Editing an antibody Fv against an Alistipes helix-turn-helix protein

The binder covers a mostly helical patch on a DNA-binding helix-turn-helix protein from Alistipes. The helices present a tyrosine among polar and charged side chains, and a loop adds an aspartate.

Target sequence: MSVLTLRKRIIYDTHGANIYINICTTKIFIEKVKMTISYQEEIKFISNKIRELRKEKQMTVQELAYRCDMERSNMSRIESGRTNLTVKTMCIICNALNVNLRDIIR

Starting antibody Fv, heavy-chain and light-chain variable domains: VH: QVQLVQSGAEVKKPGASVKVSCKASGYTFTSNIMHWVRQAPGQGLEWMGRINLIADTTKYAPRLQDRVTMTRDTSTSTVYMELSSLRSEDTAVYYCARDDLAHFSLDYWGQGTTVTVSS VL: DVVMTQSPLSLPVTLGQPASISCKSSQSLLDIDGKNYLNWFQQRPGQSPRRLIYEASNRASGVPDRFSGSGSGTDFTLKISRVEAEDVGVYYCMQGLYDRWTFGQGTRLEIK

Predicted structure:
């Protein structure tokens, strides 16, 4: 009786249903499902947003680079996702685009 | 409307420094670039440098790089140009001029500040 | 630095007649976006410079249509179709493509 209670908690578990199996399963999944942030995927996301926002404002790569005090080739690498960005650089780009930092990060 | 209002005329001795101000109004001060251009009596225009208020950087003409400093005060929307170790050849009218960012140009100019360096 | 060379340096003109000022740059001002980053400024006696032309051929706001700019690459021209008394002053070209922007020597326009 107590052994059953420990391993099979009923169930209203939740639809419950299977709340213990689900709870244990859920706890195991929660502990095993670790939220990993891929910096490669975040760089691609940020780079695409920068390009989209620049184009929306009808701004050339050269103009954005000039506003940021950077070489056009460096801005091109940033927009294509081929280089990492510092927080400082992201802030400068956002100021040059007149957008919020949250508009380029996930 | 955009306005650039500069500080008044200055008379200095050789070896002194001068600090000219340029107060901006009618646009977002921190979203632009300000240039300084000078003109000796009877002479042409000489680009001195710029302060990029977006990137918080400066660039100076090589002839002046050792003697010029450009700064800003965001709370008063004012840029400053300081020229040290003054010589008689630094006698000029000093202009601030706003960058027209989309066109790589100077769309508005201050009224000018006369700096006279006399021994 | 990019050298900007104007000619003539002095330009006496009869009222109502055309005037033409040449500006040559030591490097091409034609960018990959198809634009030439060449500017023209006017400085009337005792006044600050004012912009006349940007991107070689675009008139700035409030500039009369008797002023026109042309040229590409290294050779540029400012034209005044009919000179008026208020056009007296010094005209400067300036390049905006290369770092450390540079001016021409100026052309002094006078009425004969």
């Amino acid at each position: 009786m107590s052994v059953l209670t420990l391993r099979k908690r009923i169930i209203y578990d939740t639809h419950g249903a299977n709340i213990y199996i689900n709870i244990c399963t859920t706890k195991i999944f929660i502990e095993k499902v670790k939220m990993t942030i891929s910096y490669q995927e975040e760089i691609k996301f940020i780079s695409n947003k920068i390009r989209e926002l620049r184009k929306e404002k009808q701004m050339t790569v050269q103009e954005l680079a000039y506003r940021c005090d950077m070489e056009r080739s460096n801005m091109s690498r940033i927009e294509s996702g081929r280089t990492n960005l510092t927080v400082k650089t992201m802030c400068i780009i956002c100021n040059a685009l007149n957008v919020n930092l949250r508009d380029i990060i996930r | 409307q955009v306005q650039l209002v500069q500080s008044g005329a200055e008379v200095k001795k050789p070896g002194a420094s001068v600090k000219v101000s340029c107060k901006a109004s009618g646009y977002t001060f921190t979203s632009n670039i300000m240039h300084w251009v000078r003109q000796a009596p009877g002479q042409g225009l000489e680009w001195m440098g710029r302060i990029n208020l977006i990137a918080d950087t400066t660039k100076y003409a090589p002839r002046l790089q050792d003697r010029v400093t450009m700064t800003r005060d965001t709370s008063t929307s004012t840029v400053y140009m300081e020229l040290s170790s003054l010589r008689s050849e630094d006698t000029a009218v000093y202009y601030c001029a706003r960058d027209d960012l989309a066109h790589f140009s100077l769309d508005y100019w201050g009224q000018g500040t006369t700096v006279t360096v006399s021994s | 630095d990019v050298v900007m060379t104007q000619s003539p340096l002095s330009l006496p003109v009869t009222l109502g007649q055309p005037a033409s000022i040449s500006c040559k740059s030591s490097q091409s001002l034609l960018d990959i976006d198809g634009k030439n980053y060449l500017n023209w400024f006017q400085q009337r006696p005792g006044q600050s410079p004012r912009r006349l032309i940007y991107e070689a051929s675009n008139r700035a706001s409030g500039v009369p249509d008797r002023f026109s700019g042309s040229g590409s690459g290294t050779d540029f021209t400012l034209k005044i179709s009919r000179v008026e008394a208020e056009d007296v002053g010094v005209y400067y070209c300036m390049q905006g493509l290369y770092d450390r922007w540079t001016f021409g020597q100026g052309t002094r326009l006078e009425i004969k």

Every structure here, and every verdict on whether an edit helps, hurts or changes nothing, is computed rather than measured. Numbering runs sequentially along each chain instead of following an antibody scheme.

At the start, heavy-chain Ile33, Asp99 and Phe104 and light-chain Trp101 surround target Tyr66, while the CDR-H2 loop lies along target Arg67, Cys68 and Asp69. Each mutant is made from the current lead, the best design so far.

1. Judged against the starting design, glycine in place of light-chain Ile32 with histidine in place of light-chain Tyr98 confers improved predicted binding. The isoleucine in CDR-L1 rests against target Arg72, whereas glycine makes no lasting contact, and position 98 makes none before or after. The contacts do not explain the gain. Both edits carry forward.

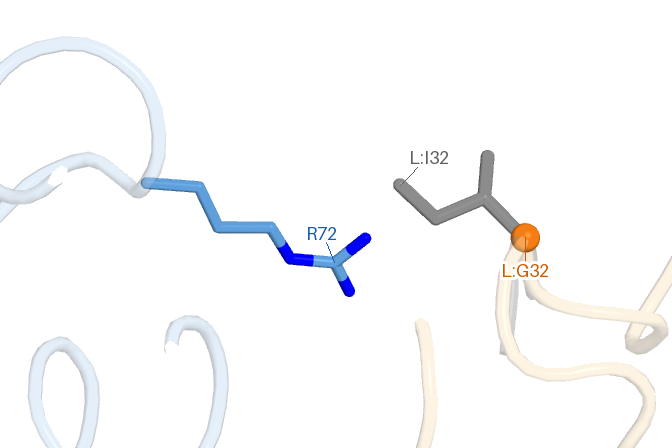
Glycine in place of light-chain Ile32 near target Arg72, with the old side chain gray, the new residue orange and the target blue. These views use one predicted model apiece and draw its polar contacts as dashes; the description keeps to bonds found in a majority of the models.

2. Valine in place of heavy-chain Arg50 and tryptophan in place of heavy-chain Ile54, versus the current lead: a large predicted advantage to the lead. There, the arginine grazes target Tyr66 and Asp69, and the isoleucine fits against target Arg67, Asn95 and Ala96. The mutant cannot be placed reliably. Tryptophan may be too bulky for that spot, but either edit could be responsible.

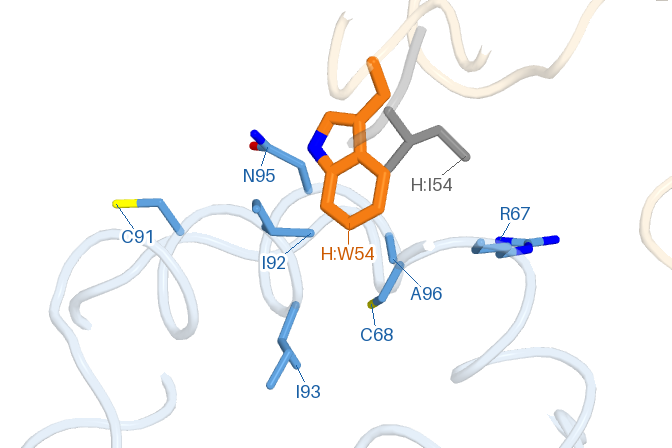
Tryptophan in place of heavy-chain Ile54, laid onto the lead's pose near target Arg67, Asn95 and Ala96.

3. Carrying glutamate in place of heavy-chain Ala55 and leucine in place of light-chain Trp101, the binder forms a far weaker predicted interaction than the current lead. Alanine sits against target Cys68 and tryptophan against target Tyr66; the mutant has no dependable pose. Glutamate plausibly crowds a close contact with a charged group, while leucine offers the tyrosine less surface.

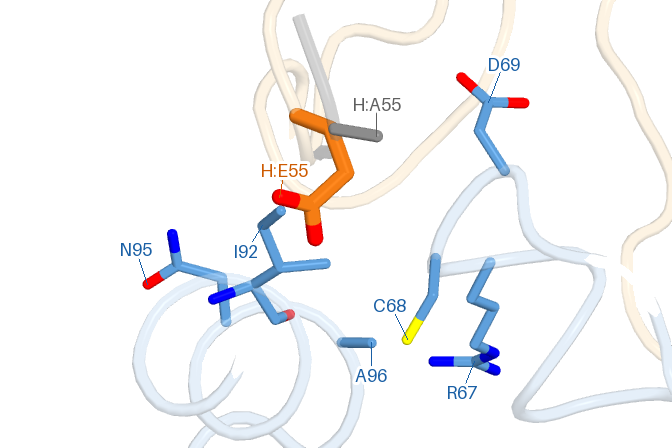
Glutamate in place of heavy-chain Ala55, with target Arg67, Cys68 and Asp69.

4. Lysine in place of heavy-chain Arg50, with glutamine in place of heavy-chain Thr57, is predicted to be unfavorable for binding. Lysine still brushes target Tyr66 but no longer reaches target Asp69. Glutamine touches that aspartate without the threonine's hydrogen bond. Heavy-chain Lys59 gains a salt bridge to it, which apparently does not compensate, and the current lead stays.

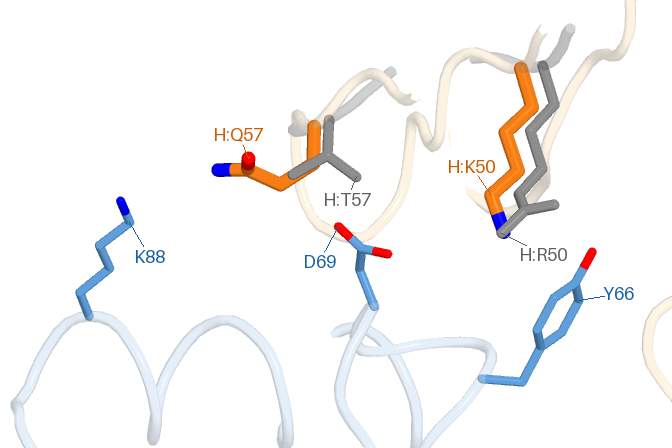
Glutamine in place of heavy-chain Thr57 and lysine in place of heavy-chain Arg50, with target Tyr66, Asp69 and Lys88.

5. Bearing tyrosine in place of heavy-chain Leu101 and asparagine in place of heavy-chain Phe104, the binder is expected to bind far less strongly than the current lead. In the lead's CDR-H3, leucine lies against target Arg67 and phenylalanine against target Gln62 and Tyr66. No trustworthy pose emerges for the mutant. Tyrosine may be too large for its site, or asparagine too short to span the phenylalanine's partners.

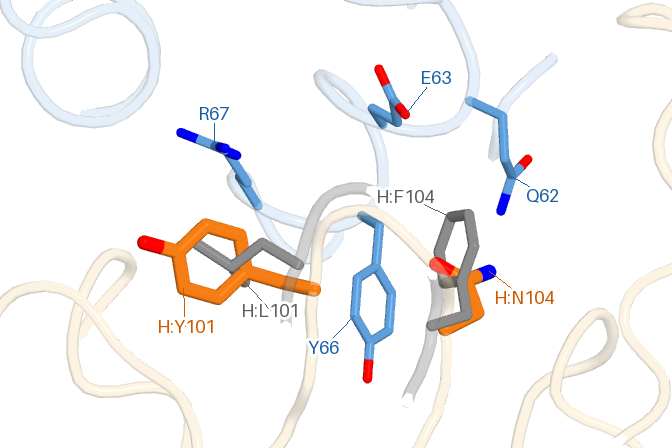
Tyrosine in place of heavy-chain Leu101 and asparagine in place of heavy-chain Phe104, with target Gln62, Tyr66 and Arg67.

6. Judged against the current lead, tyrosine in place of heavy-chain Asp99 with proline in place of heavy-chain Phe104 confers diminished predicted binding. The new tyrosine touches target Gln62 and Tyr66 but lacks the aspartate's hydrogen bond to Tyr66, and proline keeps only the Gln62 contact. The binder shifts: heavy-chain Asn52 moves its hydrogen bond from the backbone of target Arg67 to that of Tyr66, heavy-chain Lys59 pairs with target Glu71, and heavy-chain Ile54 leaves target Asn95 and Ala96. Edits in one loop can thus rearrange another loop's contacts.

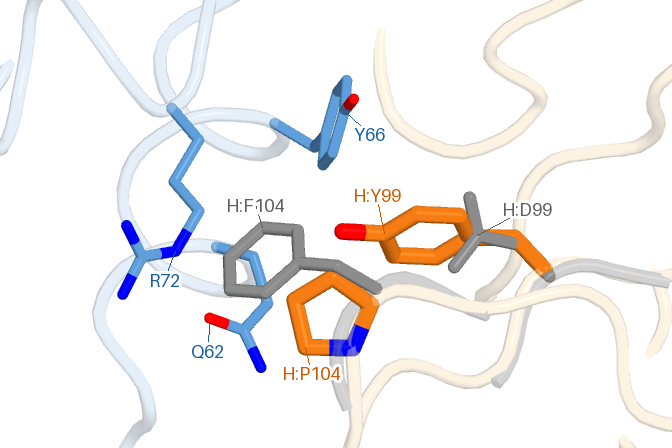
Proline in place of heavy-chain Phe104 and tyrosine in place of heavy-chain Asp99, with the old binder laid onto the new pose near target Gln62, Tyr66 and Arg72.

7. Leucine in place of heavy-chain Thr57 and serine in place of heavy-chain Phe104, versus the current lead: a wide computed advantage to the lead. Leucine's side chain cannot reproduce the threonine's hydrogen bond to target Asp69, and serine is probably too small to cover target Gln62 and Tyr66. With the mutant's pose uncertain, neither edit can be singled out.

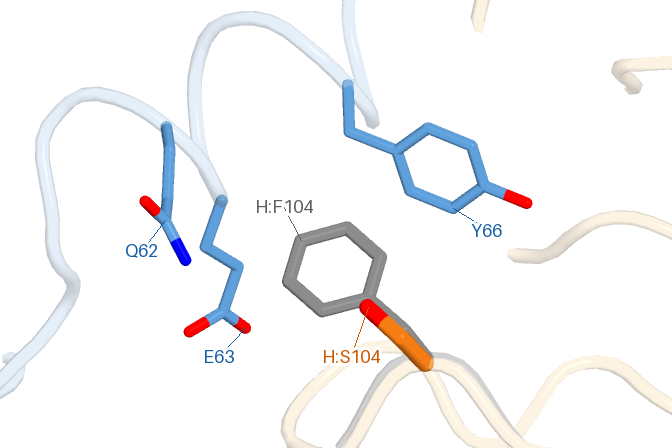
Serine in place of heavy-chain Phe104, laid onto the lead's pose near target Gln62, Glu63 and Tyr66.

8. Carrying tryptophan in place of heavy-chain Arg50 and asparagine in place of heavy-chain Thr57, the binder forms a much weaker modelled interaction than the current lead. Both original residues meet target Asp69, the arginine lightly and the threonine through a hydrogen bond. The mutant finds no convincing placement, perhaps because a bulky neutral ring replaces a positive charge beside an acid.

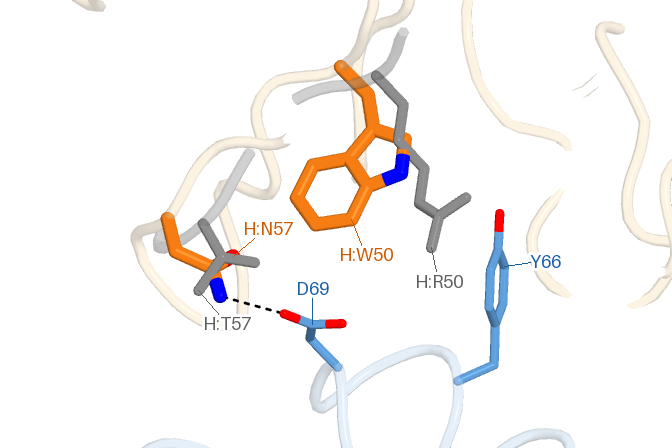
Asparagine in place of heavy-chain Thr57 and tryptophan in place of heavy-chain Arg50, with target Tyr66 and Asp69.

9. Isoleucine in place of heavy-chain Thr57, with glutamine in place of heavy-chain Phe104, is predicted to be favorable for binding. Glutamine stays against target Tyr66 and hydrogen-bonds to target Gln62, which phenylalanine cannot do. Isoleucine touches target Asp69 without the threonine's hydrogen bond, so that bond appears dispensable. Elsewhere, heavy-chain Lys59 gains a salt bridge to the same aspartate, and light-chain Asp31 and Asp33 settle against target Gln62 and Thr60, respectively. The credit belongs to the pair, and this mutant becomes the current lead.

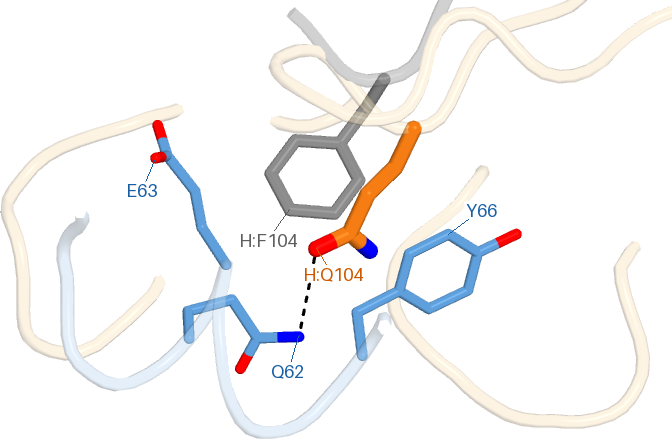
Glutamine in place of heavy-chain Phe104, with target Gln62, Glu63 and Tyr66.

10. Bearing glycine in place of heavy-chain Ile33 and asparagine in place of light-chain Asp33, the binder is predicted to bind less strongly than the current lead. Glycine gives up the contact with target Tyr66. The uncharged asparagine still touches target Thr60 but loses the salt bridge to target Arg72 and the hydrogen bond to the backbone of target Gln62. Heavy-chain Ile54 and Ala55 also release target Arg67 and Cys68, and new packing by heavy-chain Asn52 and Leu101 seems not to make up the difference.

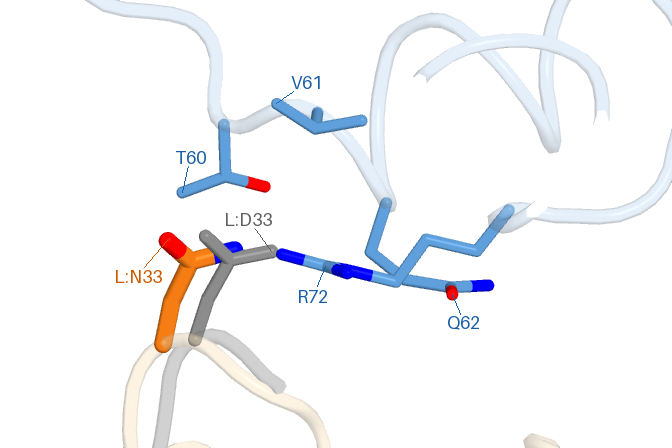
Asparagine in place of light-chain Asp33, with target Thr60, Gln62 and Arg72.

11. Judged against the current lead, serine in place of heavy-chain Arg50 with asparagine in place of light-chain Tyr37 confers greatly diminished predicted binding. In this lead, the arginine forms a salt bridge with target Asp69 and the tyrosine leans on target Gln62. Neither shorter replacement holds a contact, and heavy-chain Gln104 loses its hydrogen bond to target Gln62. The tyrosine may help position the two glutamines.

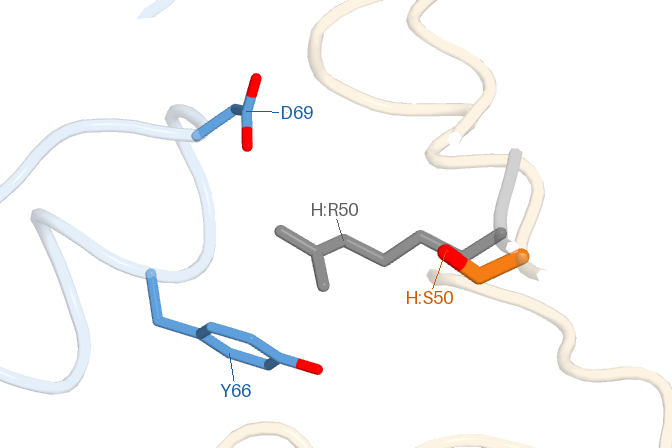
Serine in place of heavy-chain Arg50, with target Tyr66 and Asp69.

12. Valine in place of heavy-chain Gln104 and leucine in place of light-chain Trp101, versus the current lead: a large predicted advantage to the lead. Both original residues flank target Tyr66, and valine has no side-chain group to hydrogen-bond with target Gln62. As in mutant 3, which shares the leucine, no reliable pose results. This suggests that the tryptophan matters, though neither mutant isolates it.

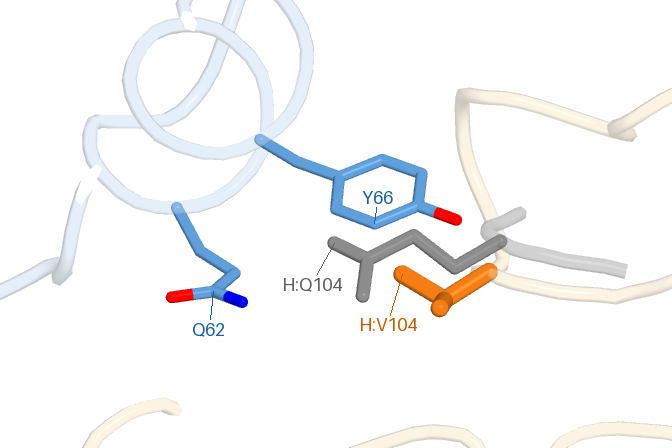
Valine in place of heavy-chain Gln104, with target Gln62 and Tyr66.

13. Carrying arginine in place of both heavy-chain Lys59 and light-chain Lys35, the binder forms a stronger predicted interaction than the current lead. The heavy-chain arginine keeps the salt bridge to target Asp69, though not the lysine's packing. The light-chain arginine keeps the bridge to target Glu63 and adds contact with target Thr60. Arginine's broad, flat charged group may meet these carboxylates better. Both edits carry forward.

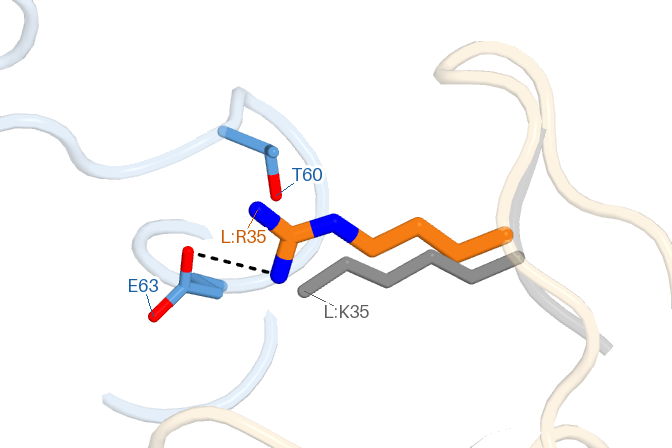
Arginine in place of light-chain Lys35, with target Thr60 and Glu63.

14. Serine in place of light-chain Asp31, with isoleucine in place of light-chain Arg35, is predicted to be roughly neutral for binding. Serine preserves the contact with target Gln62. Isoleucine loses the salt bridge to target Glu63 and only skims target Thr60, while light-chain Asp33 gains a hydrogen bond to the backbone of target Val61. These changes may offset each other, and the current lead is kept.

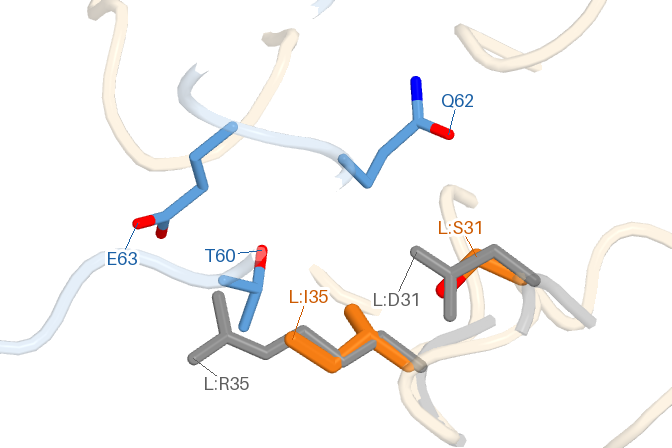
Isoleucine in place of light-chain Arg35 and serine in place of light-chain Asp31, with target Thr60, Gln62 and Glu63.

15. Bearing tyrosine in place of heavy-chain Ile54 and histidine in place of light-chain Asp33, the binder is expected to bind far less strongly than the current lead. Tyrosine adds a hydrogen bond to the backbone of target Arg67 but loses target Asn95, and heavy-chain Ala55 parts from target Cys68. Histidine stays against target Thr60, bonds to the backbone of target Val61 instead of Gln62, and forfeits the salt bridge to target Arg72. The lost charge and disturbed packing probably outweigh the new bonds.

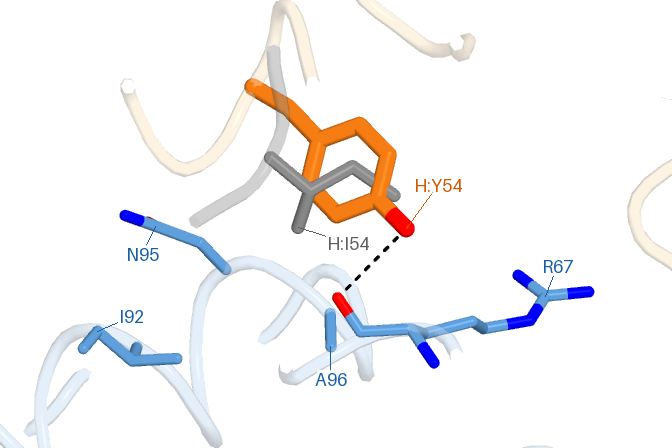
Tyrosine in place of heavy-chain Ile54, with target Arg67, Asn95 and Ala96.

16. Judged against the current lead, phenylalanine in place of heavy-chain Asp99 with tryptophan in place of heavy-chain Gln104 confers sharply diminished predicted binding. In the lead, these positions hydrogen-bond to target Tyr66 and Gln62, respectively. The mutant's placement is unresolved; the large rings plausibly remove both bonds and overfill the space.

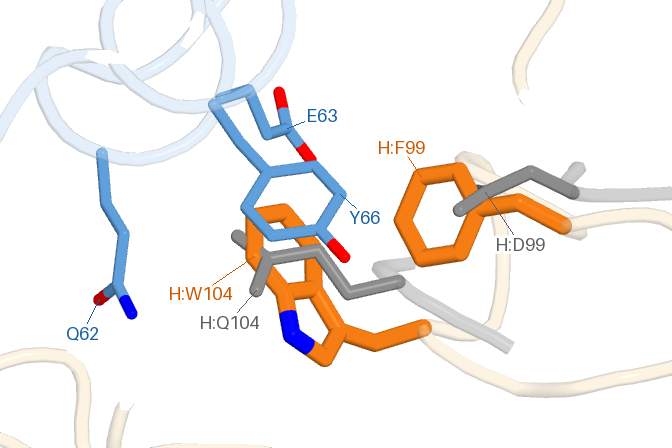
Tryptophan in place of heavy-chain Gln104 and phenylalanine in place of heavy-chain Asp99, with target Gln62, Glu63 and Tyr66.

The best design overall is mutant 13, which has a confidently modelled interface and is predicted to bind far better than the start. It accumulates heavy-chain Ile57, Arg59 and Gln104 and light-chain Gly32, Arg35 and His98.

Final sequence: VH: QVQLVQSGAEVKKPGASVKVSCKASGYTFTSNIMHWVRQAPGQGLEWMGRINLIADITRYAPRLQDRVTMTRDTSTSTVYMELSSLRSEDTAVYYCARDDLAHQSLDYWGQGTTVTVSS VL: DVVMTQSPLSLPVTLGQPASISCKSSQSLLDGDGRNYLNWFQQRPGQSPRRLIYEASNRASGVPDRFSGSGSGTDFTLKISRVEAEDVGVYYCMQGLHDRWTFGQGTRLEIK

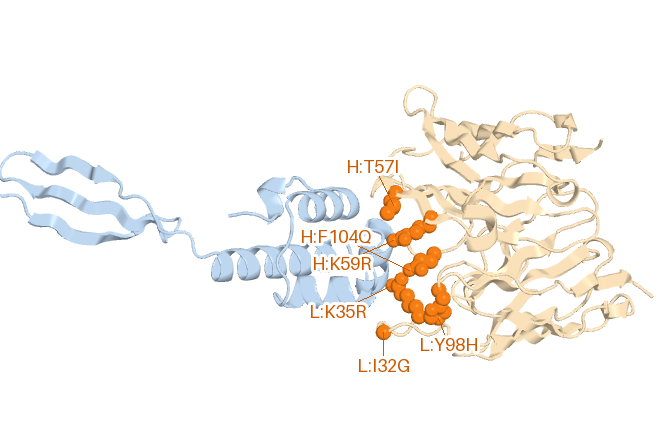
The final complex, with the target pale blue, the binder pale orange and the side chains that differ from the start as orange spheres.

Because the edits come in pairs, preferences at single positions are inferences. The predictions favor surrounding target Tyr66 with heavy-chain Ile33, light-chain Trp101 and a hydrogen-bonding heavy-chain Asp99. At heavy-chain position 104 they favor glutamine, which touches that tyrosine while bonding to target Gln62, itself flanked by light-chain Tyr37. They also favor complementary charges: heavy-chain Arg50 and Arg59 at target Asp69, and light-chain Asp33 at target Arg72. The salt bridge to target Glu63 appears more negotiable.

Along target Arg67 and Cys68, the predictions favor the aliphatic side chains of heavy-chain Ile54, Ala55 and Leu101, with heavy-chain Asn52 bonding to the target backbone. They disfavor aromatic rings at heavy-chain positions 54 and 99, short side chains or tryptophan at heavy-chain position 104, and the loss of heavy-chain Arg50, light-chain Asp33 or light-chain Trp101.